# A minibinder at the surface of an MD-2-related lipid-recognition protein

Target sequence: MYLKALFFALVINYAASEQVPFVPCKGQSAVLSVAITPCNSKQIEGWKTCLLPHESRVRVEAAVLAPFSASQLEVVASANLNGHTIPLPNSGSNPCLENITPGCPVKEDRMYIFTFHFDVLKYYPSGRMQILFLVRDKKSKRNIGCVKLPVVIRGH

Starting binder: QLLPKFSPRQLDRIRRGLDDFRRELARRRRRRHHGHDRDRDRRAARALPRAERAYDEYRAELA

Folding the sequences together gives this model.
Amino acid sequence: MYLKALFFALVINYAASEQVPFVPCKGQSAVLSVAITPCNSKQIEGWKTCLLPHESRVRVEAAVLAPFSASQLEVVASANLNGHTIPLPNSGSNPCLENITPGCPVKEDRMYIFTFHFDVLKYYPSGRMQILFLVRDKKSKRNIGCVKLPVVIRGH
Amino acid sequence: QLLPKFSPRQLDRIRRGLDDFRRELARRRRRRHHGHDRDRDRRAARALPRAERAYDEYRAELA
């Protein structure tokens, strides 16, 4: 049992951080770049797509130029799988606590790094999915940054 | 999918934002930080070169 856990950890750690293409949300892109860690990428239908193993912990990092100033922010995070939208565990959280560098408040025309983690649970189906990450002003519901990320949950 | 398209004015604002962010990270390194703040700053320091490369690509597409 101990050796199997170490072996799985080594396999997961082979994948490096990779900058990935993303789909901007409607309205305006304030997001400059996105990286996923780990990312074992393949070209799938012309897209550099991360293959994410089950039971992995995934970090998503986005560079964002704030389009306006806001002090109270909230996360909306979901997965779209075969037309179904499923909220991710960090949805509704306060990103100002530990997910924004240098921190809140965010100020118009200043750059921020948003960092999010999620676990690829064992029961998630293998296959393609699209992950939405959105940070918005809690009061006005206006988006600070928003991306859709095509990924693949690895079947084998 | 294609990178976002930015106007020259947007790219100028992005350049200034990147420069400001680099200076902010330098200031934070001079202050002692522990735990979560230090880890966030280290990740941000690694993310900044990726963002600067993206900016260069956007600028090149404009030319």

The target is an MD-2-related lipid-recognition domain-containing protein from Araneoidea spiders. The site combines hydrophobic strand residues (L32, M111 and I113), charged ones (R59, E61 and D109), and loops around F22 and from E98 to P102. The 63-residue binder covers it with two helices and an N-terminal loop. All structures here are computer models, and the effects on binding are predicted from them, not measured.

Each mutant is made from the best design so far, and every replacement is in the binder.

## The second helix and the target's E98–P102 loop

The first mutant combines Q10A, A51S and Y58L. Binder Q10 has no stable target contact, and A51 grazes target L32, S33 and A63. Binder Y58 rests against target L32 and hydrogen-bonds to its backbone. Relative to the starting design, this mutant is predicted to bind far worse. L58 only brushes target L32 and has no hydroxyl for the hydrogen bond, while S51 stays in light contact. Losing the tyrosine is a plausible cause, though the three replacements cannot be separated.

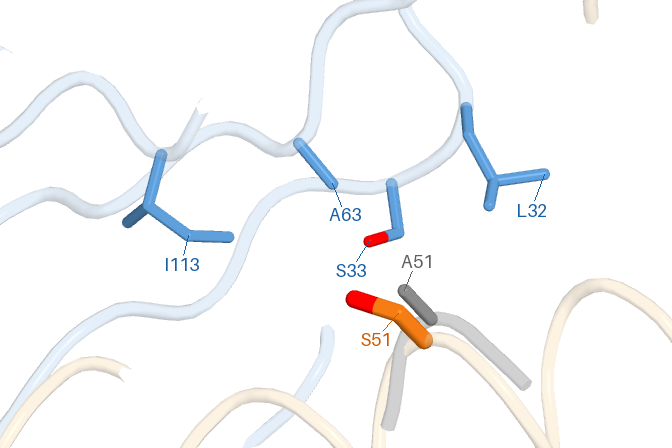
A51S beside target L32, S33, A63 and I113, with the old side chain gray, the new one orange and target residues blue. Only one of the repeated predictions is pictured each time, with dashes for its possible hydrogen bonds; the text counts only contacts that most of the models share.

R40H changes an arginine in the second helix that lies against target E98 and hydrogen-bonds to the backbone of target I100. Carrying it, the binder is expected to bind much worse than the starting design. H40 still meets target E98, but the hydrogen bond disappears, as does the packing of binder R43 against target R59. Histidine is probably too short to reach that backbone.

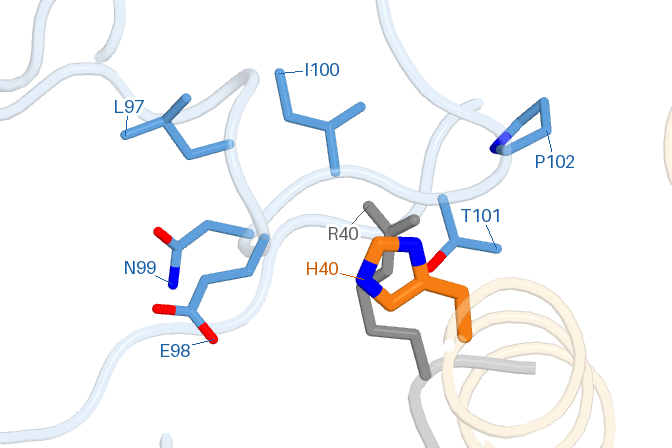
R40H beside the target segment from L97 to P102.

E24A, R40G and A51G shorten three side chains. Binder E24 leans on target P102, R40 holds target E98 and I100, and A51 skims the target's strands. The prediction, in short, is far worse binding. The model cannot place this mutant reliably, so there are no new contacts to read. Lost loop contacts could contribute, as could glycine's tendency to destabilize helices.

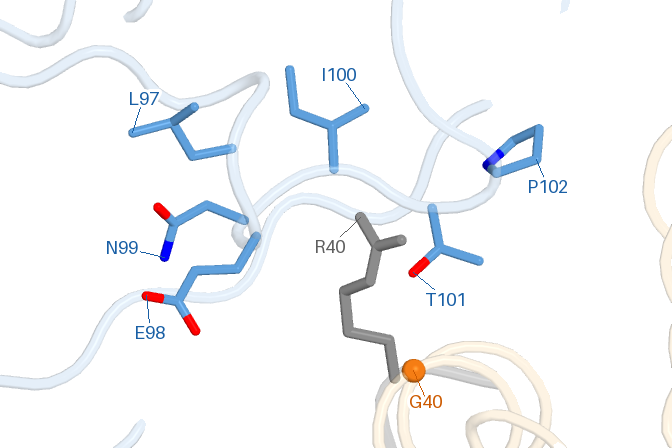
R40G near target L97 to P102, with the mutant laid onto the earlier design's pose.

Next come L3S, I14L and R40K. Binder L3 has no consistent partner, I14 sits against target L32, and R40 bonds to the backbone of target I100. Predicted affinity rises, and this mutant becomes the best design so far. S3 brushes target P21 and F22, and L14 reaches target L65 as well as L32. K40 keeps the hydrogen bond while lying along target E98 and T101, and binder Y55 settles against target L32. Lysine seems to preserve the reach that histidine lacks, but no single replacement can be credited with the gain.

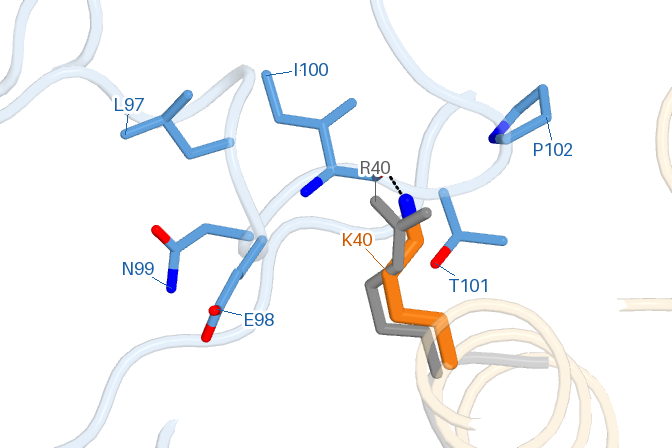
R40K beside target L97 to P102, including E98, I100 and T101.

## Around the hydrophobic strand surface

E57L replaces a second-helix glutamate that only grazes target Q19. Computationally, the mutant binds comparably to the best design so far, and it is not kept. L57 finds no lasting contact, which suggests that this position contributes little to the interface.

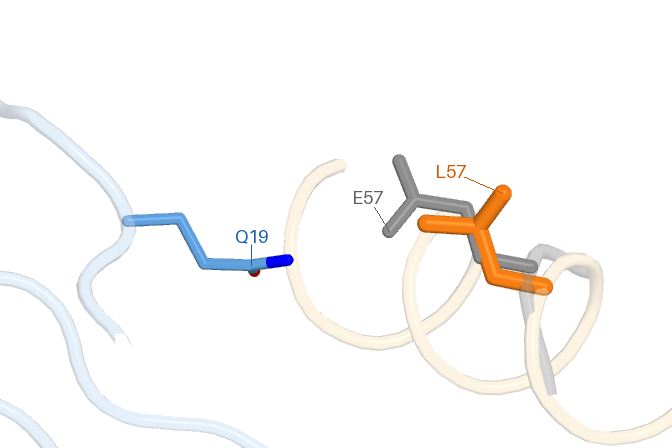
E57L near target Q19.

Y55L changes the tyrosine that now rests on target L32. Relative to the best design so far, it is predicted to bind far worse. No dependable bound arrangement emerges. Leucine is hydrophobic too, but may not substitute for a broad ring, whether against the target or within the binder itself.

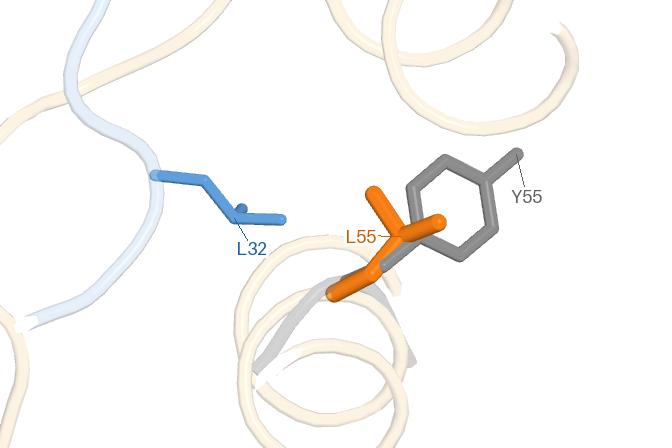
Y55L beside target L32.

L18Y enlarges a first-helix leucine nestled against target L32 and M111. With this replacement, the binder is expected to bind much worse than the best design so far. Its position on the target becomes uncertain. A reasonable guess is that tyrosine, bulkier and tipped with a polar hydroxyl, does not fit this hydrophobic space.

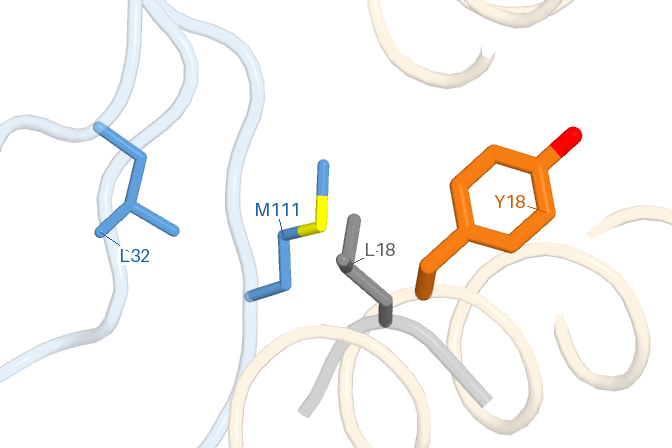
L18Y beside target L32 and M111.

One helical turn along, F21L replaces a ring that touches target T101, P102, M111 and I113. The forecast here is better binding, and F21L is carried forward. L21 retains target P102, M111 and I113 but gives up T101, while binder R50 gains packing against target S17. Because the replacement comes alone, the gain belongs to it. The smaller side chain may let the helices seat more comfortably.

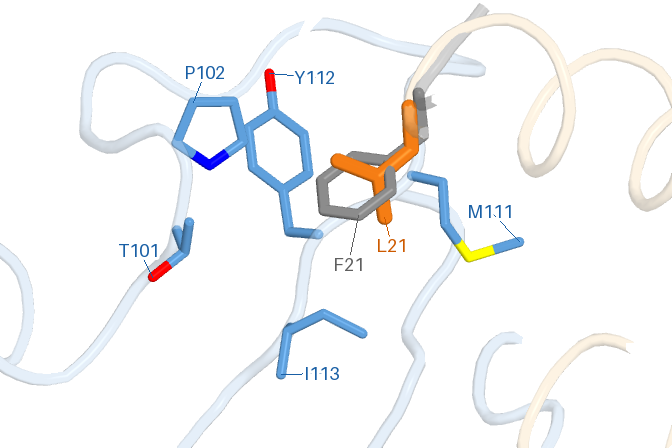
F21L among target T101, P102, M111, Y112 and I113.

L2E, A44V and Y55F alter binder residues that rest, respectively, on target W47, on T101 and I113, and on L32. Modelled affinity falls far below that of the best design so far. With no trustworthy placement, the cause stays open. The new charge, crowding by the branched valine and the missing tyrosine hydroxyl are all candidates.

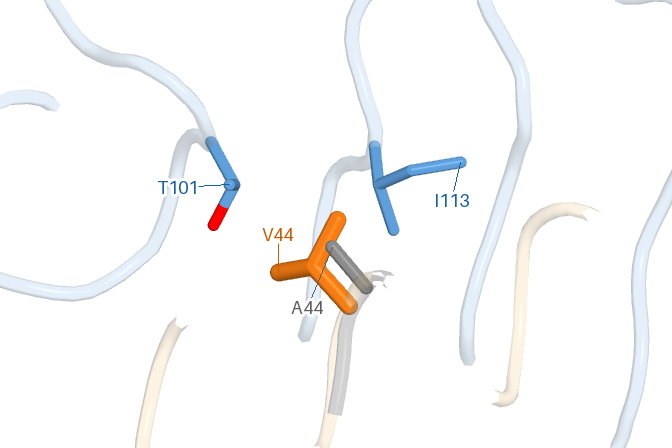
A44V near target T101 and I113, with the mutant laid onto the earlier design's pose.

## The binder's loops and the rim of the site

P4L, R28K and Y58F span the interface. Binder P4 lies against target F22 and P24, R28 against target P102, and Y58 against target L32. In the computation, this mutant compares very unfavorably with the best design so far. L4 and F58 keep the same partners, K28 only skims target P102, and binder K40 adds packing against target I100. The looser hold on target P102 may matter, but these modest shifts do not explain so large a drop.

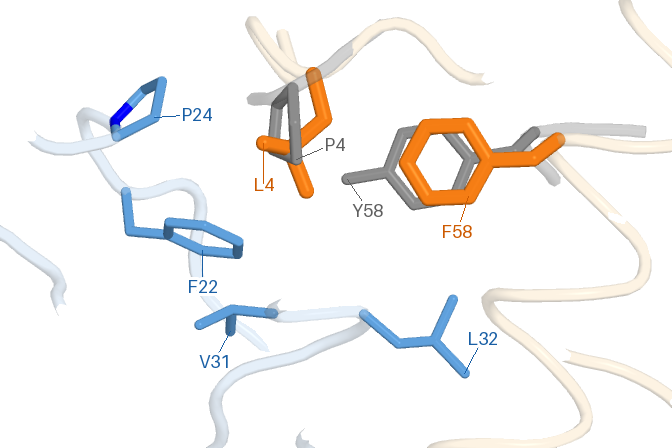
P4L and Y58F with target F22, P24, V31 and L32.

Another mutant carries P4R, F6W, R13Q and L25P. Binder P4 contacts target F22 and P24, F6 contacts target L32, R13 forms a salt bridge with target D109, and L25 grazes target T101. Against the best design so far, predicted binding is far worse. The binder adopts a different pose: W6 moves to target T101, P102 and I113, while Q13 hydrogen-bonds to target S33 and the backbone of E61. The lost salt bridge or a helix-disrupting proline could have unsettled the original fit. New hydrogen bonds need not mean a better interface.

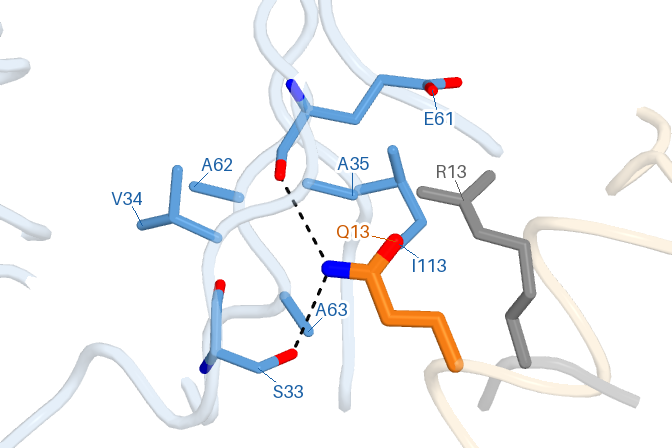
R13Q near target S33, E61 and A63, with the old binder laid onto the new pose.

P8L, R46A, A54M and E57P come together. Binder P8 has no regular target contact, and R46 sits near the like-charged target R59. A54 brushes target Q19, L32 and S33, and E57 brushes target Q19. Carrying all four, the binder is modelled as binding much worse than the best design so far. M54 presses against target Q19 and S33, and binder R50 also engages Q19. However, binder D20 loses its salt bridge to target R110, and binder A47 and Y55 lose their packing on target I113 and L32. Proline may distort the second helix, outweighing any relief from charge repulsion.

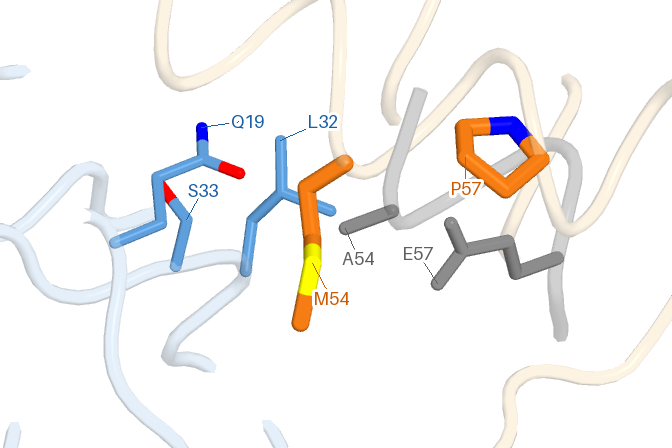
A54M and E57P near target Q19, L32 and S33.

R32G removes a side chain in the loop between the binder's helices, where it has no sustained target contact. In brief, the prediction is essentially no change, and the arginine stays. Glycine makes no contact either, so the interface probably depends little on this side chain.

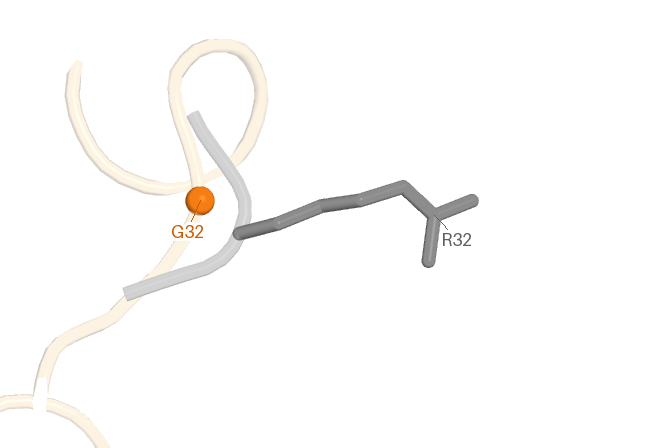
R32G, with no target residue close enough to draw.

P4Q, L14I, R29A and H33R follow. Binder P4 rests on target F22 and P24, and L14 on target L32 and L65, while binder R29 and H33 have no stable target partners. Computed affinity increases, and all four replacements are carried forward. Q4 keeps proline's partners, adds target S29 and hydrogen-bonds to the backbone of target V31. Binder S3 and R50 gain backbone hydrogen bonds with target F22 and Q19, respectively. The restored I14 gives up target L65, binder Y55 eases away from target L32, and A29 and R33 remain unengaged. Firmer attachment of the N-terminal loop is a plausible explanation, although no mutant isolates it.

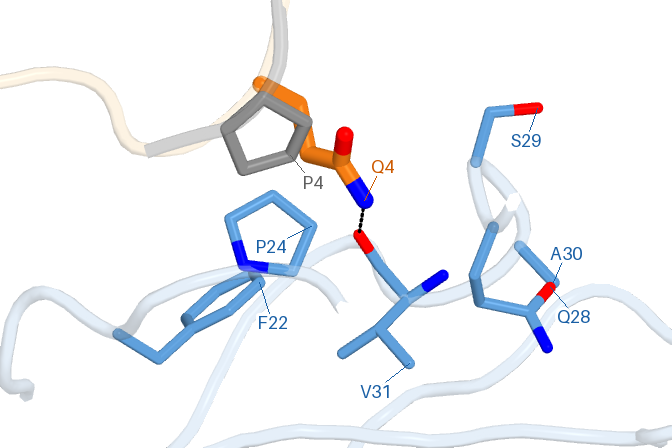
P4Q beside target F22, P24 and Q28 to V31.

## The inner and outer faces of the helices

A54M now appears alone, replacing an alanine that sits against target L32. By computation, it binds about as well as the best design so far, and it is not adopted. M54 touches target S33 as well as L32, with no evident benefit. This tolerance suggests that methionine is not the main problem in the earlier mutant containing it, although the background differs.

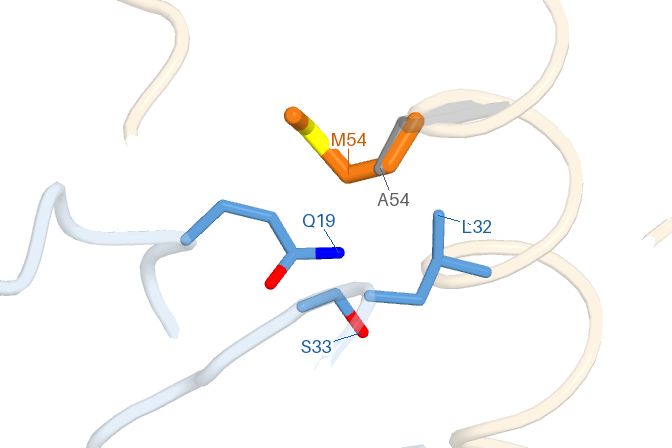
A54M near target Q19, L32 and S33.

R9A trims an arginine early in the first helix that has no persistent target contact. Relative to the best design so far, the mutant is predicted to bind far worse. A9 has no partner either, and binder F6, K40 and Y55 even gain contacts. The contacts do not explain this result; an effect on the binder's charge or conformation is possible.

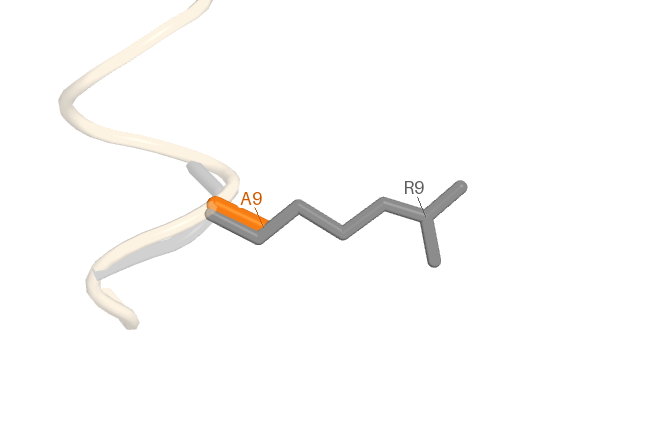
R9A, with no target residue near enough to show.

R13K, G17V, R28L and Y55F affect both helices. Binder R13 pairs with target D109, and G17 lightly meets target L65, D109 and M111. R28 lies against target P102 and bonds to its backbone, while Y55 grazes target L32. With these replacements, the binder is expected to bind much worse than the best design so far. The model finds no convincing placement. Valine may crowd the space left by glycine, and leucine cannot make arginine's side-chain hydrogen bond, but neither is tested alone.

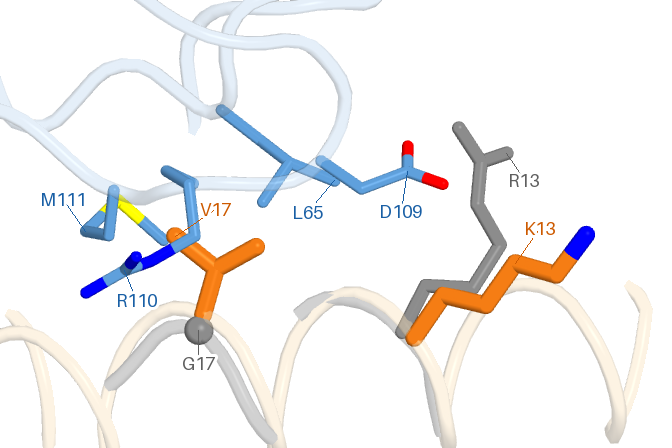
R13K and G17V near target L65, D109, R110 and M111, with the mutant laid onto the earlier design's pose.

R9A, D39R and R42E change three charged binder residues, none in steady contact with the target. The prediction comes down to far worse binding. The new residues also lack partners, while binder R28 loses its packing against target P102 and binder R50 its backbone hydrogen bond with target Q19. R9A alone produces a large predicted loss, so the two charge reversals cannot be judged from this mutant.

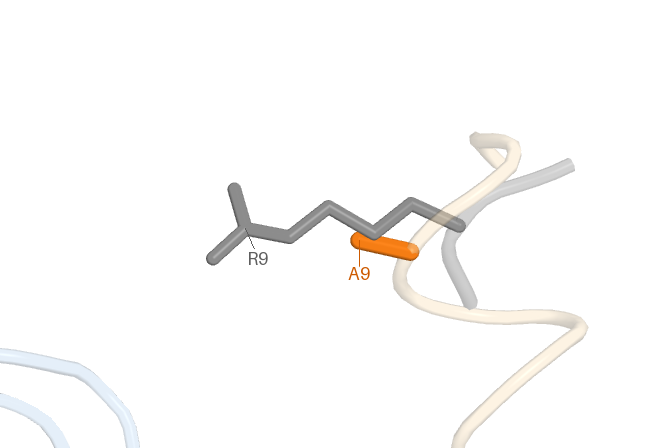
R9A, with the old binder laid onto the new pose and no target residue close enough to draw.

## The whole interface

The best design overall is the mutant made with P4Q, L14I, R29A and H33R. It differs from the start by L3S, P4Q, F21L, R29A, H33R and R40K, since position 14 returns to isoleucine. It is predicted to bind far better than the starting design, and its interface is modelled with confidence.

Final binder: QLSQKFSPRQLDRIRRGLDDLRRELARRARRRRHGHDRDKDRRAARALPRAERAYDEYRAELA

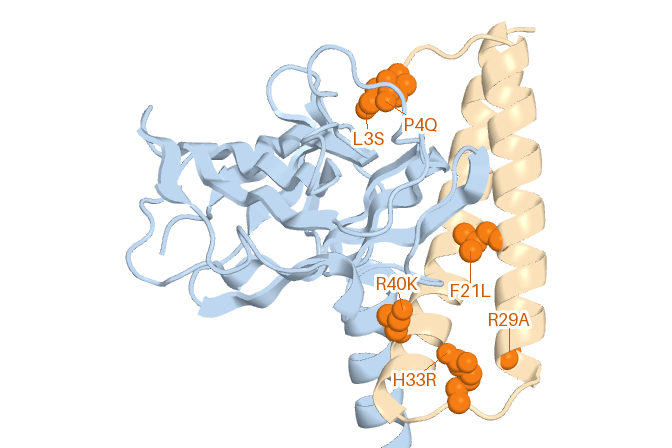
The final complex, with the target pale blue, the binder pale orange and side chains that differ from the start as orange spheres.

The predictions favor a closely fitted hydrophobic center. Binder F6, I14, L18, A54 and Y58 gather around target L32, while binder L21, A44 and A47 cover target I113. At both 18 and 21, leucine does better than the aromatic residue compared with it. At 55, tyrosine does far better than leucine.

Around that center, the favored designs reach the target's backbone with polar groups. Binder position 40 suits a long lysine or arginine that bonds to target I100, and binder R28 bonds to target P102. Binder S3 and Q4 engage target F22 and V31, though each arrives alongside other replacements. Binder R13, D20 and R50 supply charges complementary to target D109, R110 and E61.

The predictions argue against tyrosine at binder position 18, histidine at 40, leucine at 55 and alanine at 9, even though R9 has no stable target contact. Less directly, they discourage new prolines or glycines within the helices and the replacement of Y58, all of which occur only in combinations that fare poorly.